Minibinder designs against a DUF6978 family protein from Schleiferilactobacillus harbinensis

Target sequence: MNGAQYILHSYQGRRASKYSIHLRFSETHLYLIRLCINGSRHHNLDGTVVGVNDLHVYKHHEDTGDIESYAYSLDATPFSDIQGLSEALDKFMEYTINH

Starting binder, 72 residues: EDVDVDVDITFNPDTGELHLTVDMKTSGKELARAMRKAKPKIVEKFKEKVEKEAGRTPDPNVLAMLEFARRQ

Predicted structure:
């Protein structure tokens, strides 16, 4: 089997201002990247704290099997000025194409 | 044709929660081709869902679906 299977998932809560979008592998459910808007603050292992608007990047360590996530603020990303789920989803999909 | 995309949308009018699930199968591990194929499928599914949910306008989730379709 030479193919791959991915899941792009978007969630929007009761309030239009709270939503998330993520990309993961379908069979393993291992996350690759996740955008959260008005979610939770996150404490990274290096001591940094990122606010409720963040981008999580997942790294899969082949030698140990560990999965490490790191949360980034949106300031230096295409998501710094998004005005809702429609724009966020469009930019998220373009981000995954280019990265 | 080496990319298959399946789109599912679940909207719960009682909770107001919207879930979009896009299943992308590629023969060559090319995520970029999968994403480019997914956009028009998402638009198609959003338009279908909005038509079936007509009584929910101006529900924020309905407006988001319409806005995404217009951006494409």
């Amino acid at each position: 089997m030479n193919g791959a299977q991915y899941i792009l998932h978007s969630y929007q809560g009761r309030r239009a201002s709270k939503y998330s979008i993520h990309l993961r592998f379908s069979e393993t459910h291992l996350y690759l990247i996740r955008l959260c808007i008005n979610g939770s603050r996150h404490h990274n292992l290096d001591g940094t704290v990122v606010g409720v608007n963040d981008l999580h990047v997942y790294k899969h360590h082949e030698d140990t099997g560990d999965i490490e996530s790191y949360a980034y603020s949106l300031d230096a990303t295409p998501f710094s000025d998004i005005q809702g789920l429609s724009e966020a989803l469009d930019k998220f999909m373009e981000y995954t194409i280019n990265h | 044709e080496d990319v298959d995309v399946d789109v599912d949308i679940t909207f719960n009018p009682d909770t107001g929660e919207l879930h979009l699930t896009v299943d992308m199968k590629t023969s060559g591990k090319e995520l970029a081709r999968a994403m480019r194929k997914a956009k028009p499928k998402i638009v198609e599914k959003f338009k279908e869902k909005v038509e079936k949910e007509a009584g929910r306008t101006p529900d924020p989730n309905v407006l988001a679906m319409l806005e995404f379709a217009r951006r494409q």

The site comprised a target strand from Ala4 to Gln12, its flanking loops, and a helical face from Leu85 to Ile97. The binder's second strand paired with that strand through backbone hydrogen bonds, while its two helices covered the helical face and reached the loop after Gln12. All structures and binding outcomes here were computed, not measured. Each design was made from the best one so far, the incumbent, and compared with it.

The first edit was R71V, which neither raised nor lowered predicted affinity. In the binder's second helix, Arg71 had rested against target Ser86 and Glu87 and formed a salt bridge with Asp90. Valine only grazed Ser86, so the bridge appeared dispensable. The starting binder remained the incumbent.

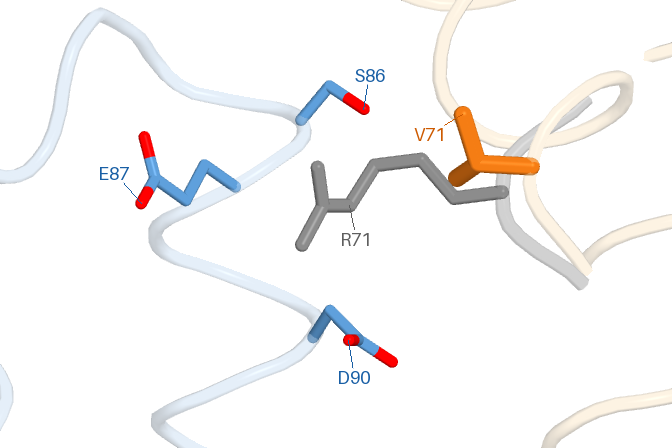
R71V near target Ser86, Glu87 and Asp90, with the old side chain gray, the new one orange and target residues blue. Dashes in these pictures mark polar contacts in a single prediction; the discussion ignores those that don't recur across predictions.

Predicted binding after N61R improved. Asn61, early in the second helix, had hydrogen-bonded to target Gln12. Arginine still lay against Gln12 and bonded to the backbone of both Gln12 and Gly13, probably because its long side chain could bring several donors to the loop's carbonyls. This design became the incumbent.

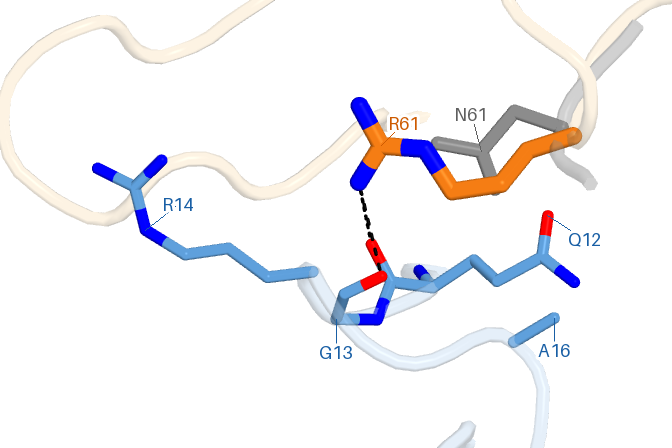
N61R with target Gln12, Gly13, Arg14 and Ala16.

Incorporating T15Q and L18G reduced predicted affinity. Both the loop position 15 and the strand position 18 kept their backbone bonds, to target Arg14 and Gln12 respectively, but binder Arg61 lost its bonds to the target loop. Glycine may have made the strand too flexible, though neither edit was tested alone.

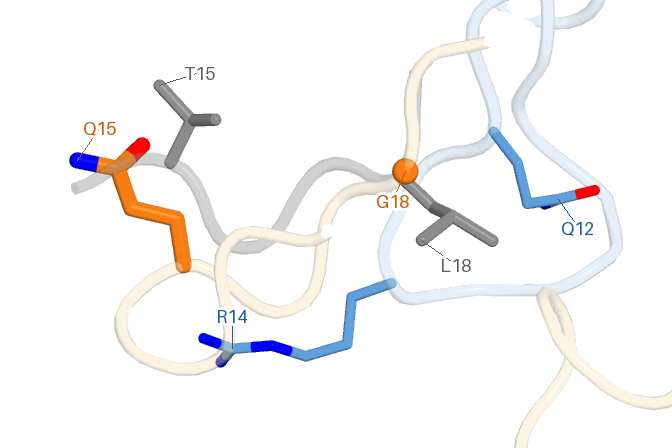
L18G and T15Q with target Gln12 and Arg14.

After E17I, the binder was predicted to hold the target more tightly. Both side chains lay against target Tyr11, but isoleucine offered the ring a nonpolar surface and is a better strand former, either of which could explain the gain. Binder Asp14 also gained a backbone bond to target Arg14. The edit joined N61R in the incumbent.

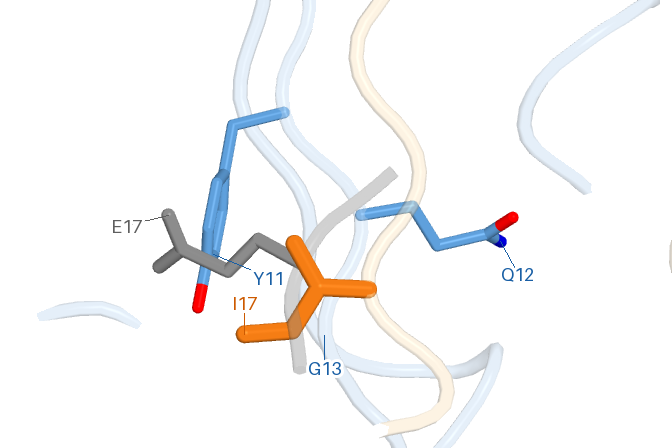
E17I with target Tyr11, Gln12 and Gly13.

Once H19E was made, the modelled interaction was undermined. His19, on the binder's pairing strand, had hydrogen-bonded to target His9 and leaned on Tyr11. Glutamate kept a bond to His9 but left Tyr11, suggesting that the ring contact mattered as well.

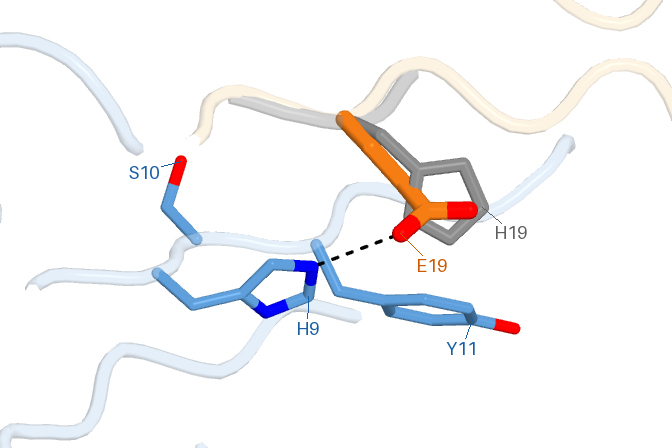
H19E with target His9, Ser10 and Tyr11.

The next design carried L20I, and predicted affinity was lowered. The backbone pairing with target Ser10 survived, but the side chain now met Ser10 instead of Leu89 in the target helix. Branching closer to the backbone apparently cost this strand residue its hydrophobic partner.

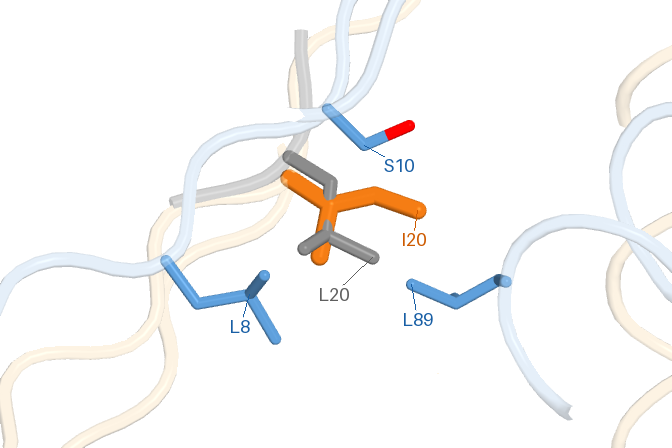
L20I with target Leu8, Ser10 and Leu89.

Predicted binding after I42V deteriorated sharply. Ile42, in the binder's first helix, had nestled against target Met93. Valine, one carbon shorter, lost that contact and only brushed Leu89, which probably left the hydrophobic patch underfilled.

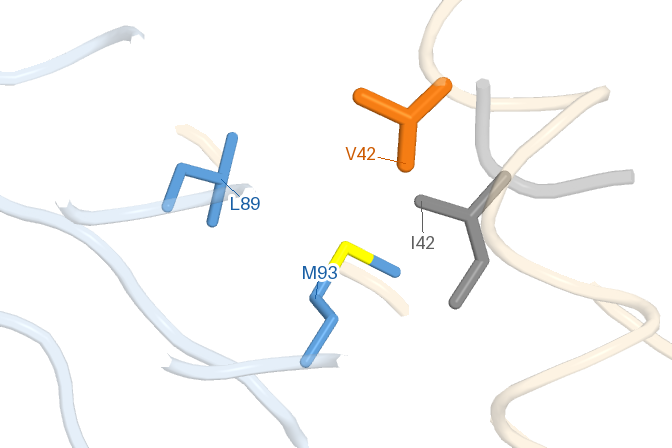
I42V with target Leu89 and Met93.

Incorporating L18M and F68Y greatly reduced predicted affinity. Met18 kept the strand pairing and added side-chain contact with target Gln12. In the second helix, Tyr68 stayed against target Ser86 and Asp90, gaining a hydrogen bond to Asp90 but leaving Glu87. These local changes did not explain so large a loss, and neither edit could be singled out.

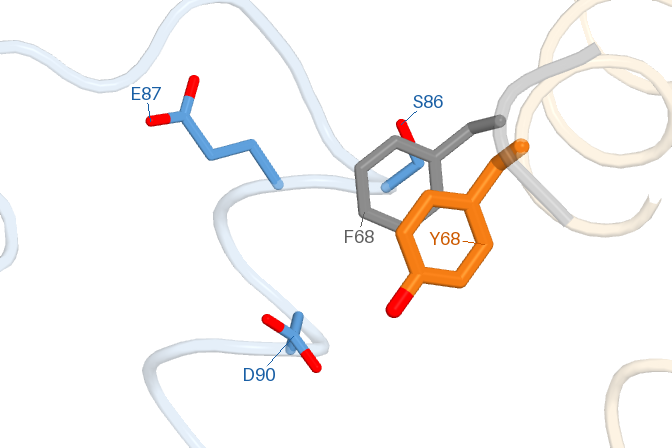
F68Y with target Ser86, Glu87 and Asp90.

After M24L, the binder was expected to hold on about as tightly as the incumbent. Leucine reproduced methionine's backbone pairing and side-chain contact with target Tyr6, so either nonpolar residue seemed to serve. The edit was not kept.

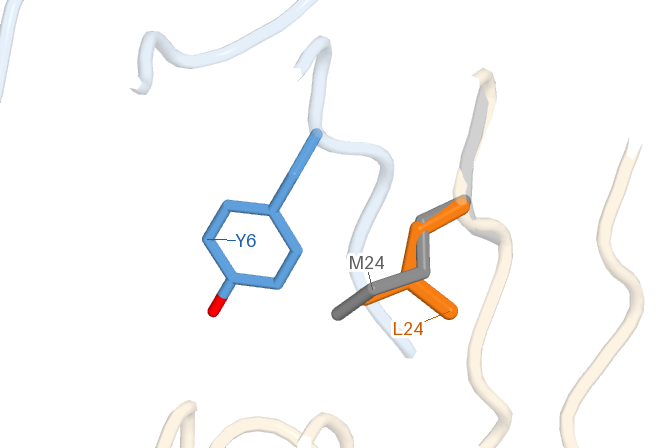
M24L with target Tyr6.

Once L18R and K29S were made, the modelled interaction was badly undermined. Arg18 preserved the backbone pairing with target Gln12. In the loop after the binder's strand, Lys29 had touched target Asn2 and Gly3 and made a backbone bond with Tyr6, whereas serine had no lasting contact. That loss or the new charge at 18 could have been responsible.

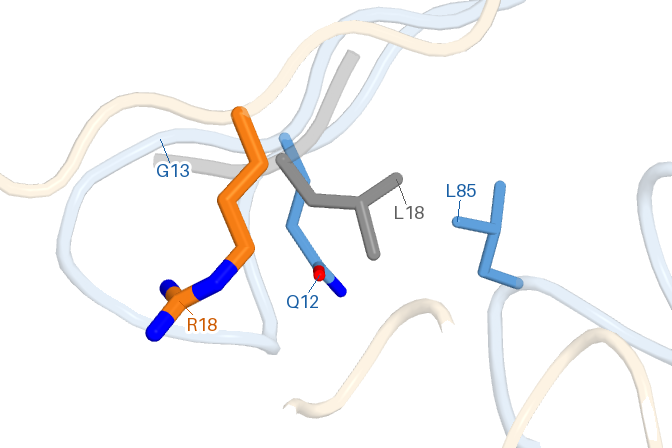
L18R with target Gln12, Gly13 and Leu85.

Another design combined D23Y and F68W, and predicted affinity was raised. Binder Tyr23 gave up the aspartate's hydrogen bond to target Gln5 but stayed against Ile7, a plausible partner for an aromatic ring. Trp68 covered target Ser86 and Asp90 with a broader ring, while leaving Glu87. Their contributions could not be separated, and both entered the incumbent.

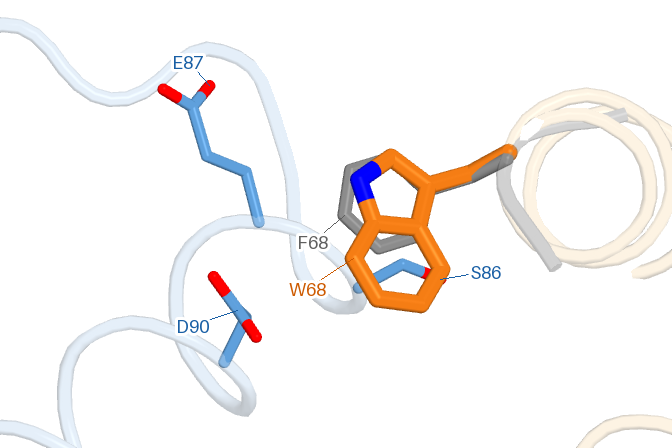
F68W with target Ser86, Glu87 and Asp90.

Predicted binding after G28N and R61G deteriorated greatly. In the binder's loop, Asn28 gained a hydrogen bond to target Tyr6, but nearby Lys29 left target Asn2 and Gly3. Binder Arg61 had lain along target Gln12 and Ala16 and bonded to the backbone of Gly13 and Arg14; glycine kept only faint contact. Either edit may have done the damage.

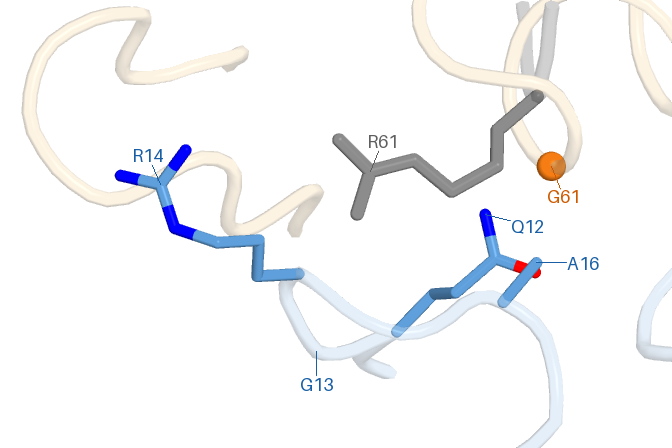
R61G with target Gln12, Gly13, Arg14 and Ala16.

Incorporating L20S and T26M reduced predicted affinity. Binder Ser20 added hydrogen bonds with target His9 and Ser10 but lost Leu89. At the end of the binder's strand, Met26 lay against target Ala4 and Tyr6 but lacked the threonine hydroxyl that had bonded to Ala4's backbone. The new contacts apparently did not make up for these combined losses.

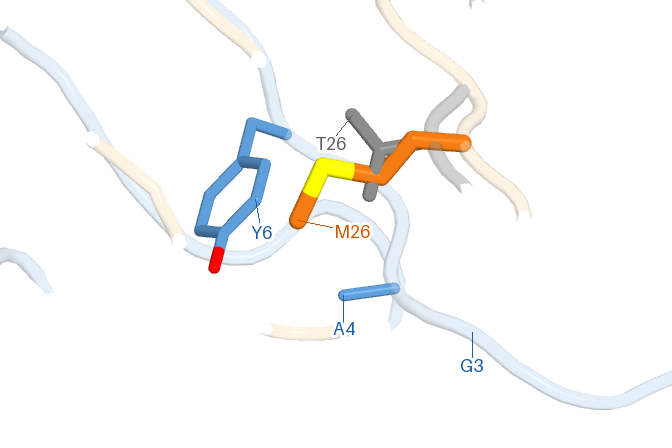
T26M with target Gly3, Ala4 and Tyr6.

After K29R, the predicted hold on the target was about as tight as the incumbent's. Arginine retained lysine's contacts with target Asn2 and Gly3 and added a bond to the Gly3 backbone, to no evident benefit. Lysine was kept.

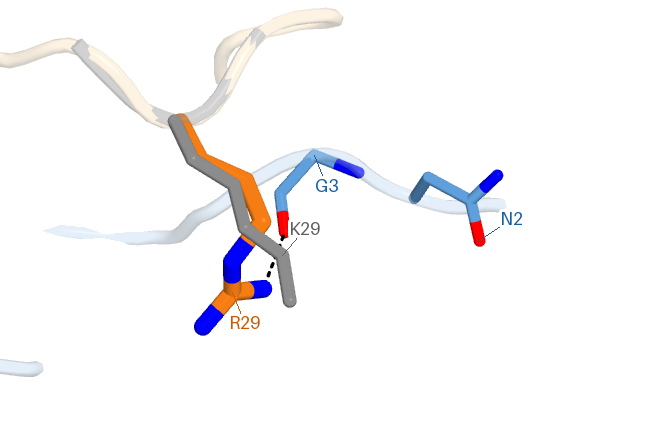
K29R with target Asn2 and Gly3.

Once D14W was made, the modelled interaction was severely weakened. Binder Asp14, in the loop before the pairing strand, had made a backbone bond to target Arg14, while tryptophan found no stable partner. Aspartate often stabilizes turns, so the bulky replacement may have disturbed the loop's shape.

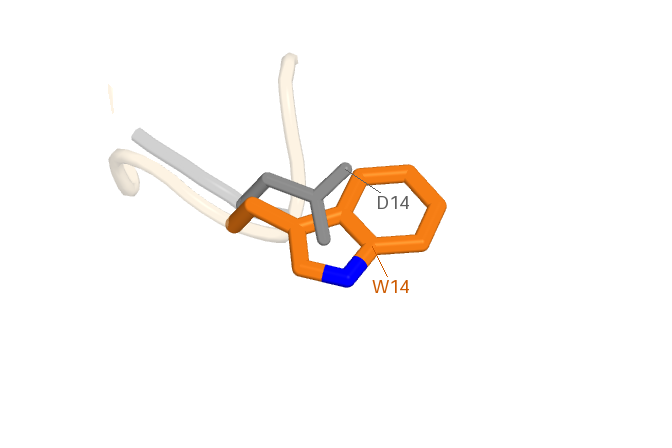
D14W, with no target residue close enough to be drawn.

With G28S, predicted affinity was much lower. Binder Gly28 had only skimmed target Gly3 and Ala4, and serine only skimmed Tyr6. However, binder Thr26 lost its side-chain bond to Ala4 and Lys29 left Asn2, as had also happened in the design with G28N. This loop probably depended on a backbone shape that glycine adopts most easily.

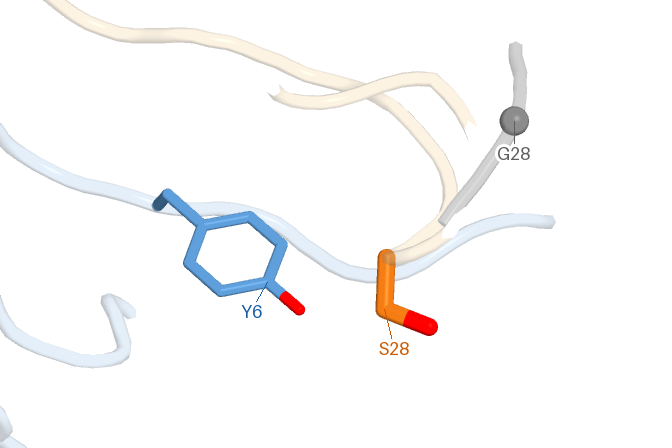
G28S with target Tyr6, the old binder laid onto the new pose.

Predicted binding after K25V remained comparable. Valine lay against target Gln5 just as lysine had, suggesting that this strand position needed neither length nor charge. The incumbent was unchanged.

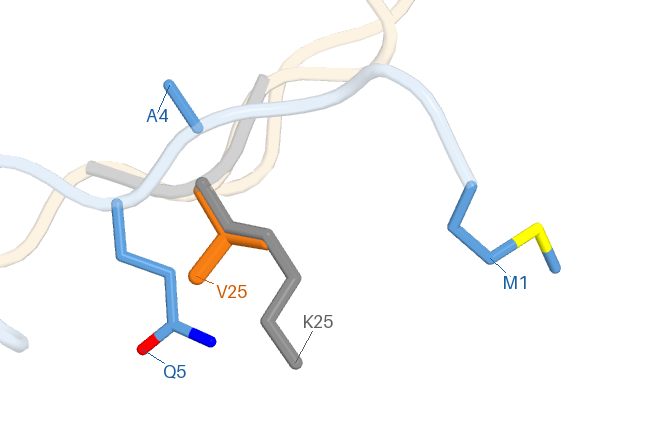
K25V with target Met1, Ala4 and Gln5.

Incorporating I42V and R61L cut predicted affinity sharply. Binder Val42 again lost target Met93, and Leu61 touched Gln12 but could not form arginine's hydrogen bonds to the target loop. Since I42V alone had already caused a large drop, the cost of R61L was uncertain.

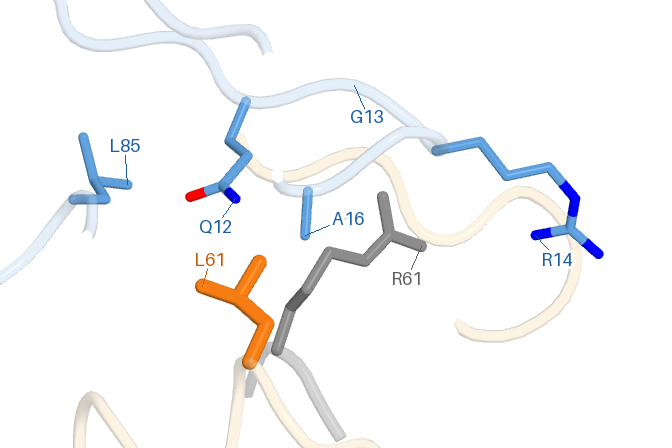
R61L with target Gln12, Gly13, Arg14, Ala16 and Leu85.

After L20V and K25R, the binder was predicted to hold on far more loosely. Arg25 maintained contact with target Gln5, while Val20 stayed paired with Ser10 but fell short of Leu89. The earlier results at both positions pointed to L20V as the likelier cause, although it was not tested alone.

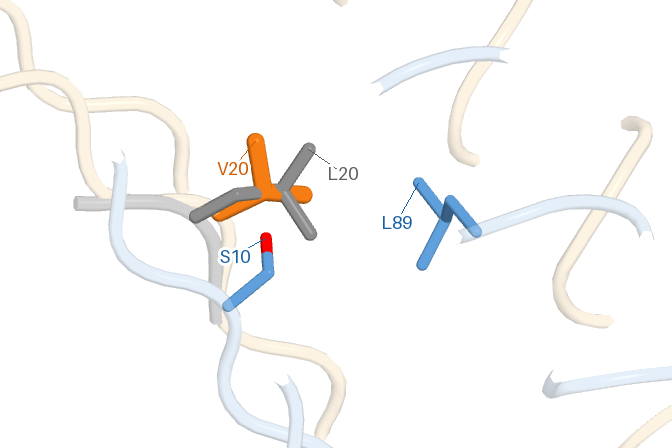
L20V with target Ser10 and Leu89.

The best design carried E17I, D23Y, N61R and F68W. Its predicted binding was far better than that of the starting binder, and its interface was modelled with confidence.

Final sequence: EDVDVDVDITFNPDTGILHLTVYMKTSGKELARAMRKAKPKIVEKFKEKVEKEAGRTPDPRVLAMLEWARRQ

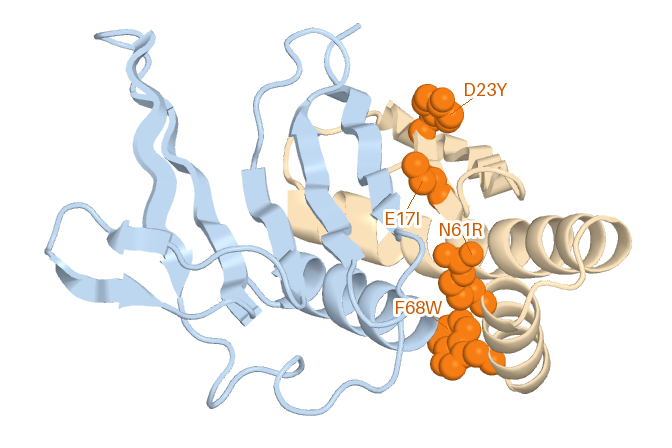
The final complex, with the target pale blue, the binder pale orange and side chains that differ from the start as orange spheres.

Overall, the predictions favored a binder strand paired along target Ala4 to Gln12, with nonpolar or ring-bearing side chains over its surface: binder Ile17 and His19 against target Tyr11, and binder Tyr23 against target Ile7. On the helical face, they favored hydrophobic residues with enough reach, namely binder Leu20 for target Leu89 and binder Ile42 for target Met93. Binder Trp68 covered target Ser86 and Asp90, though it was supported only together with Tyr23. The target loop from Gln12 to Ala16 was best served by a long hydrogen-bond donor, binder Arg61. Binder Met35 and Lys39 also lay on the helical face, the latter forming salt bridges with target Asp90 and Glu94, but neither was edited.

Binder positions 24, 25, 29 and 71 tolerated leucine, valine, arginine and valine respectively. The predictions argued against shortening Ile42, replacing Leu20 with a smaller or beta-branched residue, putting glutamate at 19 or tryptophan at 14, and adding a side chain at Gly28. Every design that replaced Leu18 also fared worse, though always alongside another edit. An added hydrogen bond was not by itself a reliable sign of better predicted binding.